The target is a bacterial cupin domain-containing protein, from a family known for its small beta-barrel fold. Its binding site combines a partly hydrophobic face of strands with neighbouring loops and a short helix, where several arginines lie.

Target sequence: MGRDPESGVEASGSTPESRPTRETRMNERTDDTSERLRPPPAERFSGDIHDFDLSATLSELRREDHPAKDGHRQITIFRRAPVTHILFAFDPEGRLAEHSTAGLVTIHVLEGRLQVQADAVEHDLPAGRMLILSPGVPHDVRAVETSAMLLTVHLQDDDATT

The starting design is a helical minibinder of 92 residues: NLKKFIEKVIELLEEATKKLKEKASKKEQELLEKFLKNTKDKIKKAKSKQEVKDKVEDFLEDIERKVPLSMSDIFAMTKFIVKIDKEYKKNQ

Computed backbone of the complex, before any changes:
């Protein structure tokens, strides 16, 4: 009658796996939320103190099983009115169409190289550069190569009047 | 109070979706309508204003993952959240 097997020891080895799998399974039962690879936005945005690992988030964003659209994909890492922080991953020649708005825009290039057309002037931004645009400045972003940026939008106190 | 908030949020959701659809492809318009309908169904059943706001954020993330966004779309989404936040605070 052998032993069972210390295989019984095995019990502790399975615990970690059931946790992540279980959470993923719960999300998979709901319509489009079953495609989420991370906790819901509400869980990520709540609280008073937020410590984000942008490198890890960027790596996860690039591995997500959904297609890049217009040569980019993005995730809002934090939003609390009137501010939004969005991490973008670009393929070469990916772009965000031009626009001007009543909000302050910060473009912080984390990786690669972006060309930003702002107020009819082209800004060439390799990794490490930051461009800040006052409200109303028209702009358009294009990636020269594989790139990433943190985009921050801060709407004016009274955006309803714009 | 909660019911009035839900009604206003639905109005804002419909307005935001209409603007996103103006430059969206036919396929993207179908996705946007699906996300809108699902979100409206969920917030009508919400038990708190915070739950409504949470479902709105789910809606925006679903769009963010499936629909190409321009800078103008990003600003519109931020402005939309500002409007919801004002309604949230106003009805305290």

All structures here are computed, and every effect on binding is inferred from those models, not measured. Each design edits the template, the best binder so far. Edited residues are always the binder's, and the partners they touch are the target's.

## Design 1: Glu57Arg, Arg65Glu

In helix 3, Glu57 touches Phe45 and forms a salt bridge with Arg79, while Arg65 hydrogen-bonds to the Glu35 backbone. Following these charge reversals, the binder is predicted to bind more weakly. The pose shifts, leaving Arg57 on Pro41 and Glu65 against Arg36 and Leu37. Arginine cannot pair with Arg79, which may contribute.

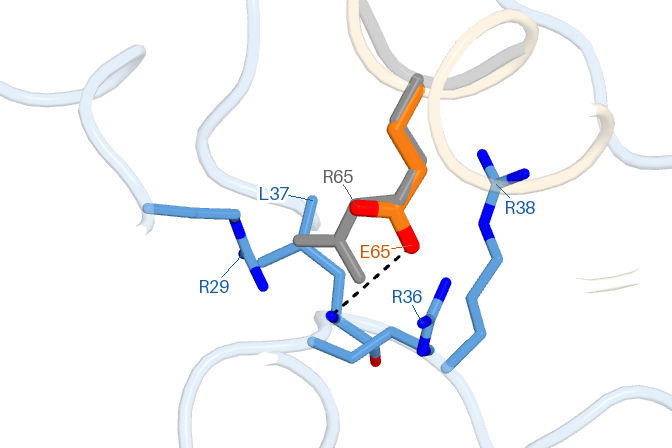
Arg65Glu near target Arg36, Leu37 and Arg38, with the old binder overlaid on the new pose (old side chain gray, new orange, target residues blue). These views use one predicted model apiece and draw its polar contacts as dashes; only those that persist from model to model count as bonds in the text.

## Design 2: Phe35His, Thr78Tyr

Phe35, in helix 2, has no lasting target contact; Thr78, in helix 4, hydrogen-bonds to Thr84 and touches Leu155. By the model's reckoning, this variant is a weaker binder than the template. Tyr78 reaches widely, bonding to the backbone of Pro82 and Val83, so the contacts offer little explanation. His35 might disturb the binder's own packing.

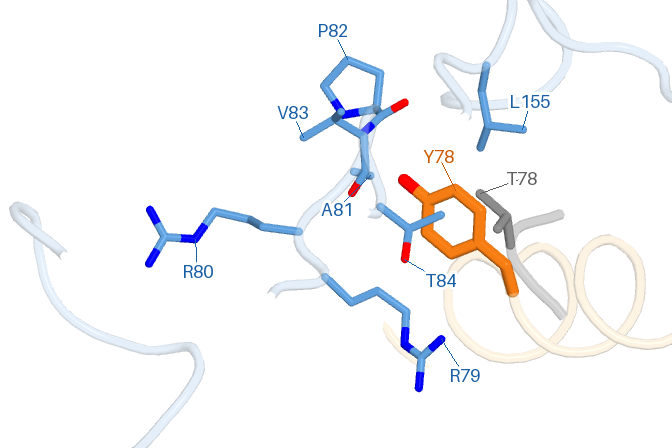
Thr78Tyr beside target Pro82, Val83, Thr84 and Leu155.

## Design 3: Arg65Lys, Phe75Thr, Val82Phe

Arg65 bonds to the Glu35 backbone. In helix 4, Phe75 rests on Val105, His139 and Val153, and Val82 on Ala81, Pro82 and Leu155. Predicted binding, given these edits, drops. Thr75 only grazes the target, Phe82 loses Leu155, and Lys65 sits near the like-charged Arg38. Each could cost something.

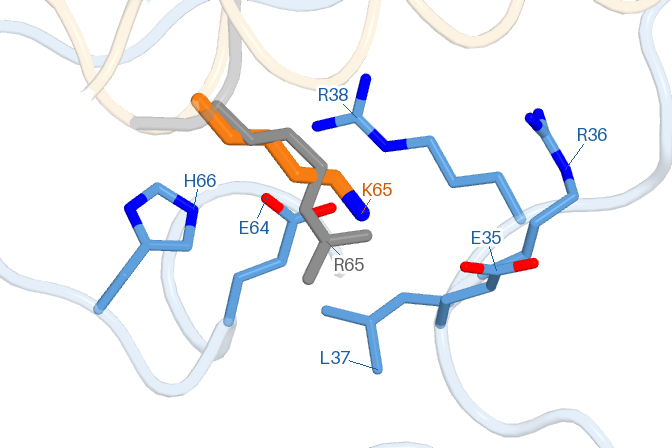
Arg65Lys near target Leu37, Arg38 and His66.

## Design 4: Asp58Leu, Met71Phe

Asp58, in helix 3, only brushes Arg36, Pro40 and Pro41; Met71, in helix 4, lies against Leu96 and Leu151. With both edits, the binder is expected to bind more strongly, and it becomes the template. Leu58 meets Pro41, while Phe71 keeps both leucines and adds His139. Better nonpolar packing at either position may be responsible.

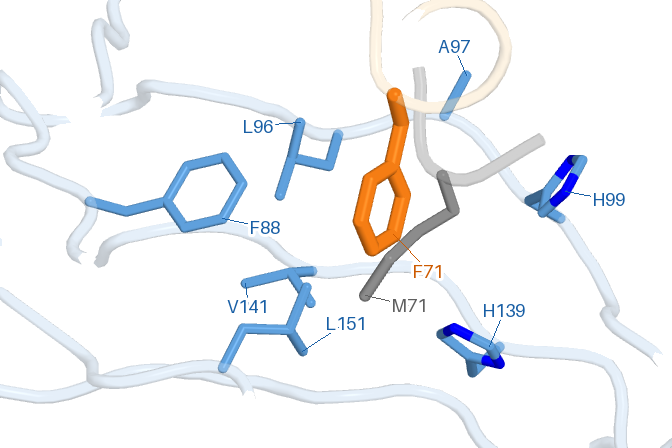
Met71Phe among target Leu96, His139 and Leu151.

## Design 5: Phe71Met, Phe75Gly

Phe71 contacts Leu96, His139 and Leu151, and Phe75 now covers His99, Thr101, Val105 and Val153. The model rates this variant a weaker binder than the template. Met71 gives up His139, and Gly75 scarcely reaches Thr101. Removing the rings probably leaves this face underfilled, and glycine also tends to loosen helices.

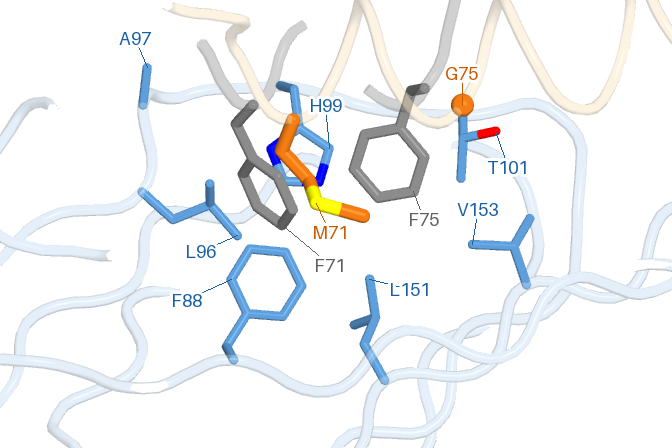
Phe71Met and Phe75Gly near target Leu96, Thr101, Leu151 and Val153.

## Design 6: Arg65Gln, Phe75Tyr

Arg65 pairs with the target's Glu64 but lies near Arg38, while Phe75 covers His99, Thr101, Val105 and Val153. Computed binding stays about level, and the template is kept. Gln65 meets Leu37 and Arg38. Tyr75 retains the ring's contacts, adds Ser100 and hydrogen-bonds to His139, suggesting room for a hydroxyl.

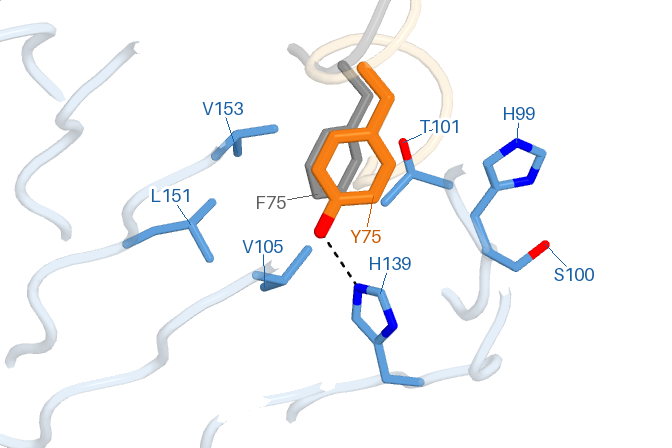
Phe75Tyr among target His99, Val105, His139 and Val153.

## Design 7: Glu61Ala, Phe71Leu

Glu61, in helix 3, touches Pro41 and pairs with Arg44; Phe71 contacts Leu96, His139 and Leu151. Following these edits, the binder is predicted to bind far more weakly. Ala61 keeps only Pro41, and Leu71 trades His139 for Glu98. Losing the salt bridge, the ring or both could explain the fall.

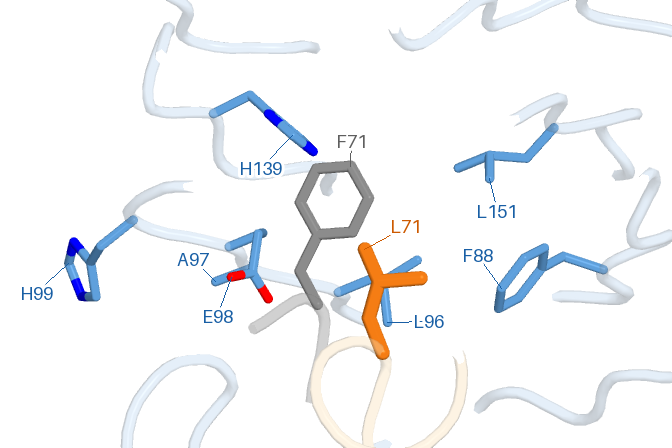
Phe71Leu near target Leu96, Glu98, His139 and Leu151.

## Design 8: Glu57Met, Glu64Ala

Glu57 pairs with Arg79. The binder's Glu64, also in helix 3, lies against Ile75 and hydrogen-bonds to the backbone and side chain of Thr76. By the model's reckoning, this variant is a far weaker binder than the template. It cannot be placed reliably, so its contacts are unknown. The two acids may together anchor the helix.

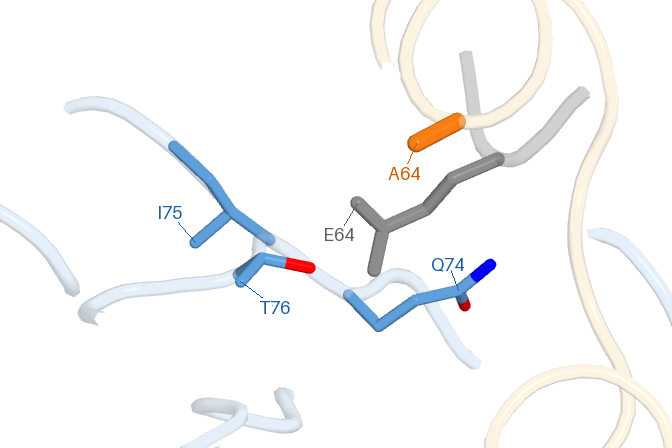
Glu64Ala with target Gln74, Ile75 and Thr76.

## Design 9: Glu61Arg, Lys79Asn

Glu61 pairs with Arg44, and Lys79, in helix 4, touches Leu155. Predicted binding, given these edits, drops steeply. The pose shifts; Asn79 still meets Leu155, but Arg61 faces Arg44. Attraction has likely become repulsion, consistent with design 7, which also removes this acid.

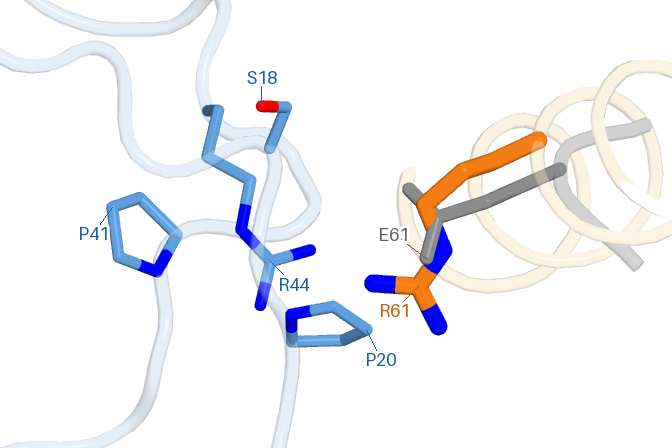
Glu61Arg near target Pro41 and Arg44.

## Design 10: Glu57Gln, Pro68Phe, Phe71Ile

Glu57 pairs with Arg79, Pro68 in the loop before helix 4 touches Pro67 and Lys69, and Phe71 contacts Leu96, His139 and Leu151. After these edits, the binder is expected to bind more weakly. In a shifted pose, Gln57 hydrogen-bonds to Arg79, Phe68 meets Ala68 and Lys69, and Ile71 keeps the ring's partners. With so much preserved, the cause is unclear, though a neutral amide may not replace a charge.

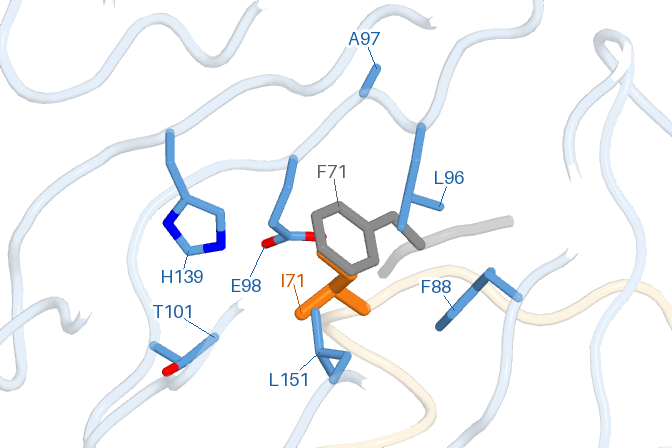
Phe71Ile near target Leu96, Glu98, His139 and Leu151.

## Design 11: Ser70Ala, Val82Leu

Ser70, in the same loop, hardly reaches Lys69; Val82 touches Pro82 and Leu155. The model rates this variant a stronger binder, so it becomes the template. Ala70 settles against Lys69, and Leu82 keeps valine's partners. A snugger nonpolar fit is plausible, but neither edit can be credited alone.

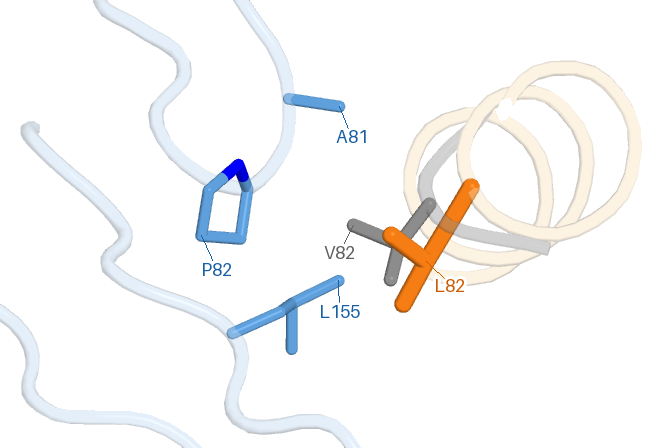
Val82Leu beside target Ala81, Pro82 and Leu155.

## Design 12: Leu58Trp, Arg65Tyr, Phe75His

Leu58 now only skims Arg36 and Pro41, Arg65 pairs with Glu35 near Arg36 and Arg38, and Phe75 rests on His99, Thr101 and Val153. Computed binding falls with these edits. The pose shifts, Trp58 covers Arg36, Pro40 and Pro41, and Tyr65 meets Leu37 and His66. His75 leaves Val153 for the Ser100–Ala102 stretch, perhaps sacrificing useful hydrophobic contact.

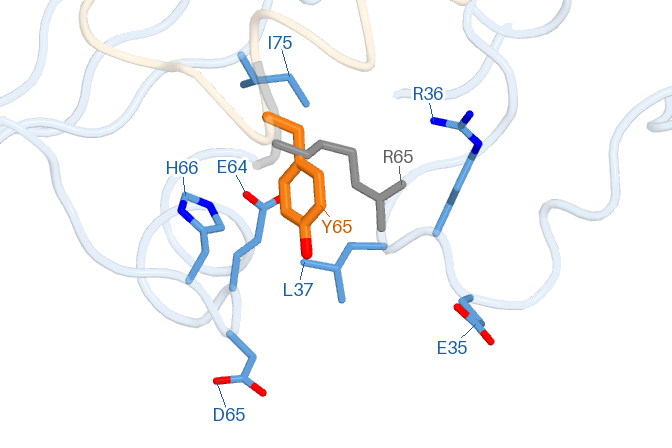
Arg65Tyr near target Glu35, Leu37 and His66.

## Design 13: Glu64Asp, Asp85Glu

The binder's Glu64 lies against Ile75 and bonds to Thr76; Asp85, in helix 4, touches Ala81. Following these edits, the binder is predicted to bind far more weakly. Asp64 still bonds to Thr76 but loses Ile75, the pose shifts, and Glu85 finds no lasting partner. Both edits preserve charge, so length probably matters: the shorter Asp64 may pull its helix out of position.

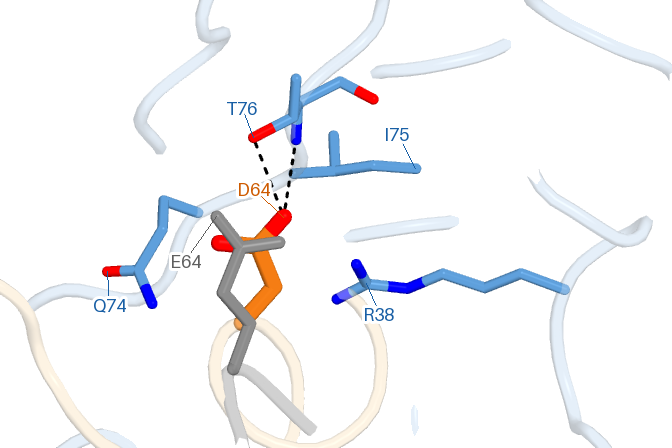
Glu64Asp near target Gln74, Ile75 and Thr76.

## Design 14: Arg65Ile, Lys66Gly, Ile81Ala

Arg65 and Lys66 both pair with Glu35, though Arg65 also lies near Arg36 and Arg38. Ile81, in helix 4, touches Arg79. By the model's reckoning, this variant is a stronger binder, and it becomes the template. The pose shifts: Ile65 rests on Leu37, Arg38 and His66, Gly66 grazes Lys69, and Ala81 retains Arg79. The binder's Glu61 and Glu64 gain salt bridges to Arg38. Shedding positive charge may help, although design 12 gains these same bridges and is predicted to bind more weakly.

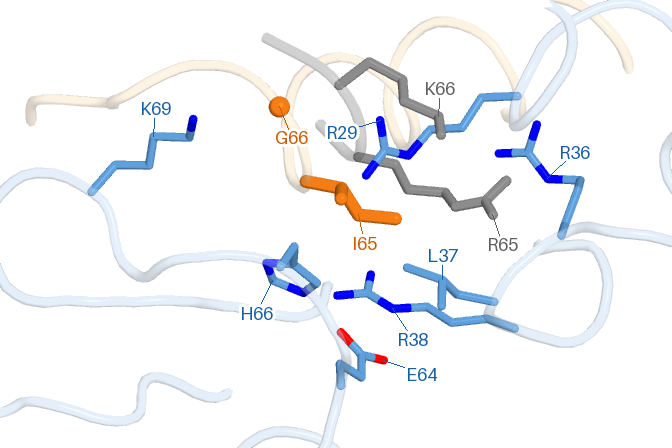
Arg65Ile and Lys66Gly near target Leu37, Arg38, His66 and Lys69.

## Design 15: Pro68Asn, Leu69Thr, Lys79Ile

Pro68 touches Lys69, Leu69 makes a backbone hydrogen bond with His72, and Lys79 meets Leu155. Predicted binding, given these edits, drops. All three new residues make faint contact at most, and in the shifted pose the binder's Phe71 loses Leu96, His139 and Asp140. The loop may normally position that ring.

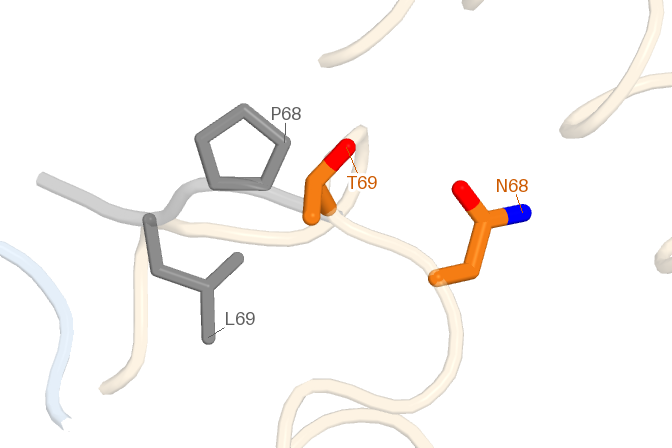
Leu69Thr and Pro68Asn, with the old binder overlaid on the new pose and no target residue close enough to draw.

## Design 16: Glu57Leu, Leu69Thr

Glu57 touches Pro41 and Phe45 and pairs with Arg79; Leu69 bonds to His72. With these edits, the binder is expected to bind more weakly. Leu57 covers Pro41, Ala42 and Phe45 but loses Arg79, while Thr69 again lacks the His72 bond. Either loss could matter.

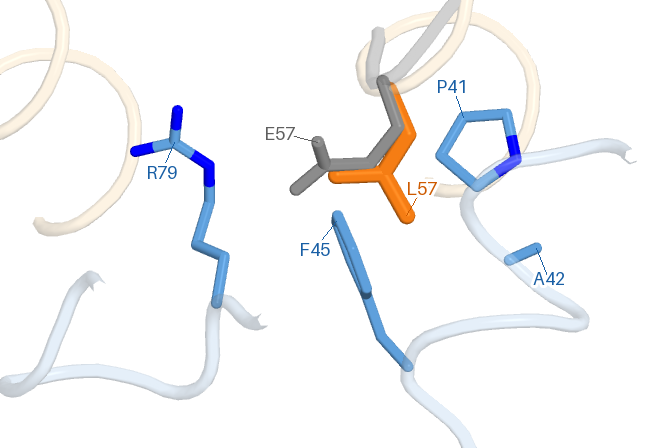
Glu57Leu near target Pro41, Ala42, Phe45 and Arg79.

## The final design

Design 14 is the best overall, with a confidently modelled interface and far stronger predicted binding than the start. It carries Asp58Leu, Arg65Ile, Lys66Gly, Ser70Ala, Met71Phe, Ile81Ala and Val82Leu.

Final sequence: NLKKFIEKVIELLEEATKKLKEKASKKEQELLEKFLKNTKDKIKKAKSKQEVKDKVELFLEDIEIGVPLAFSDIFAMTKFALKIDKEYKKNQ

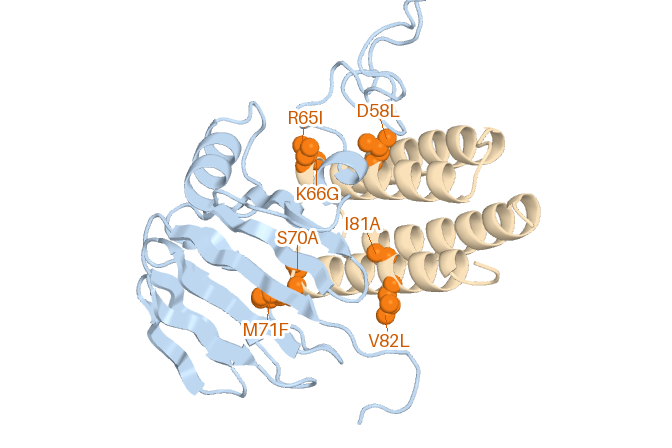
The final complex, with the target pale blue, the binder pale orange and side chains changed from the start as orange spheres.

Because edits come in groups, the lessons for single positions are inferences. On binder helix 3, the predictions favor three glutamates: Glu57 for the target's Arg79, Glu61 for Arg36, Arg38 and Arg44, and Glu64, at its full length, for Thr76 and Arg38. Nonpolar Leu58 and Ile65 fit alongside them.

On helix 4, they favor phenylalanine at 71 against the target's Leu96, His139 and Leu151, and phenylalanine or perhaps tyrosine at 75 against Val105 and Val153. Leucine suits position 82, by Pro82 and Leu155. The connecting loop does best with Pro68, Leu69 and Ala70.

The predictions argue against neutralizing or reversing the three glutamates, shortening Glu64, shrinking either aromatic ring, or adding positive charge beside the target's arginines.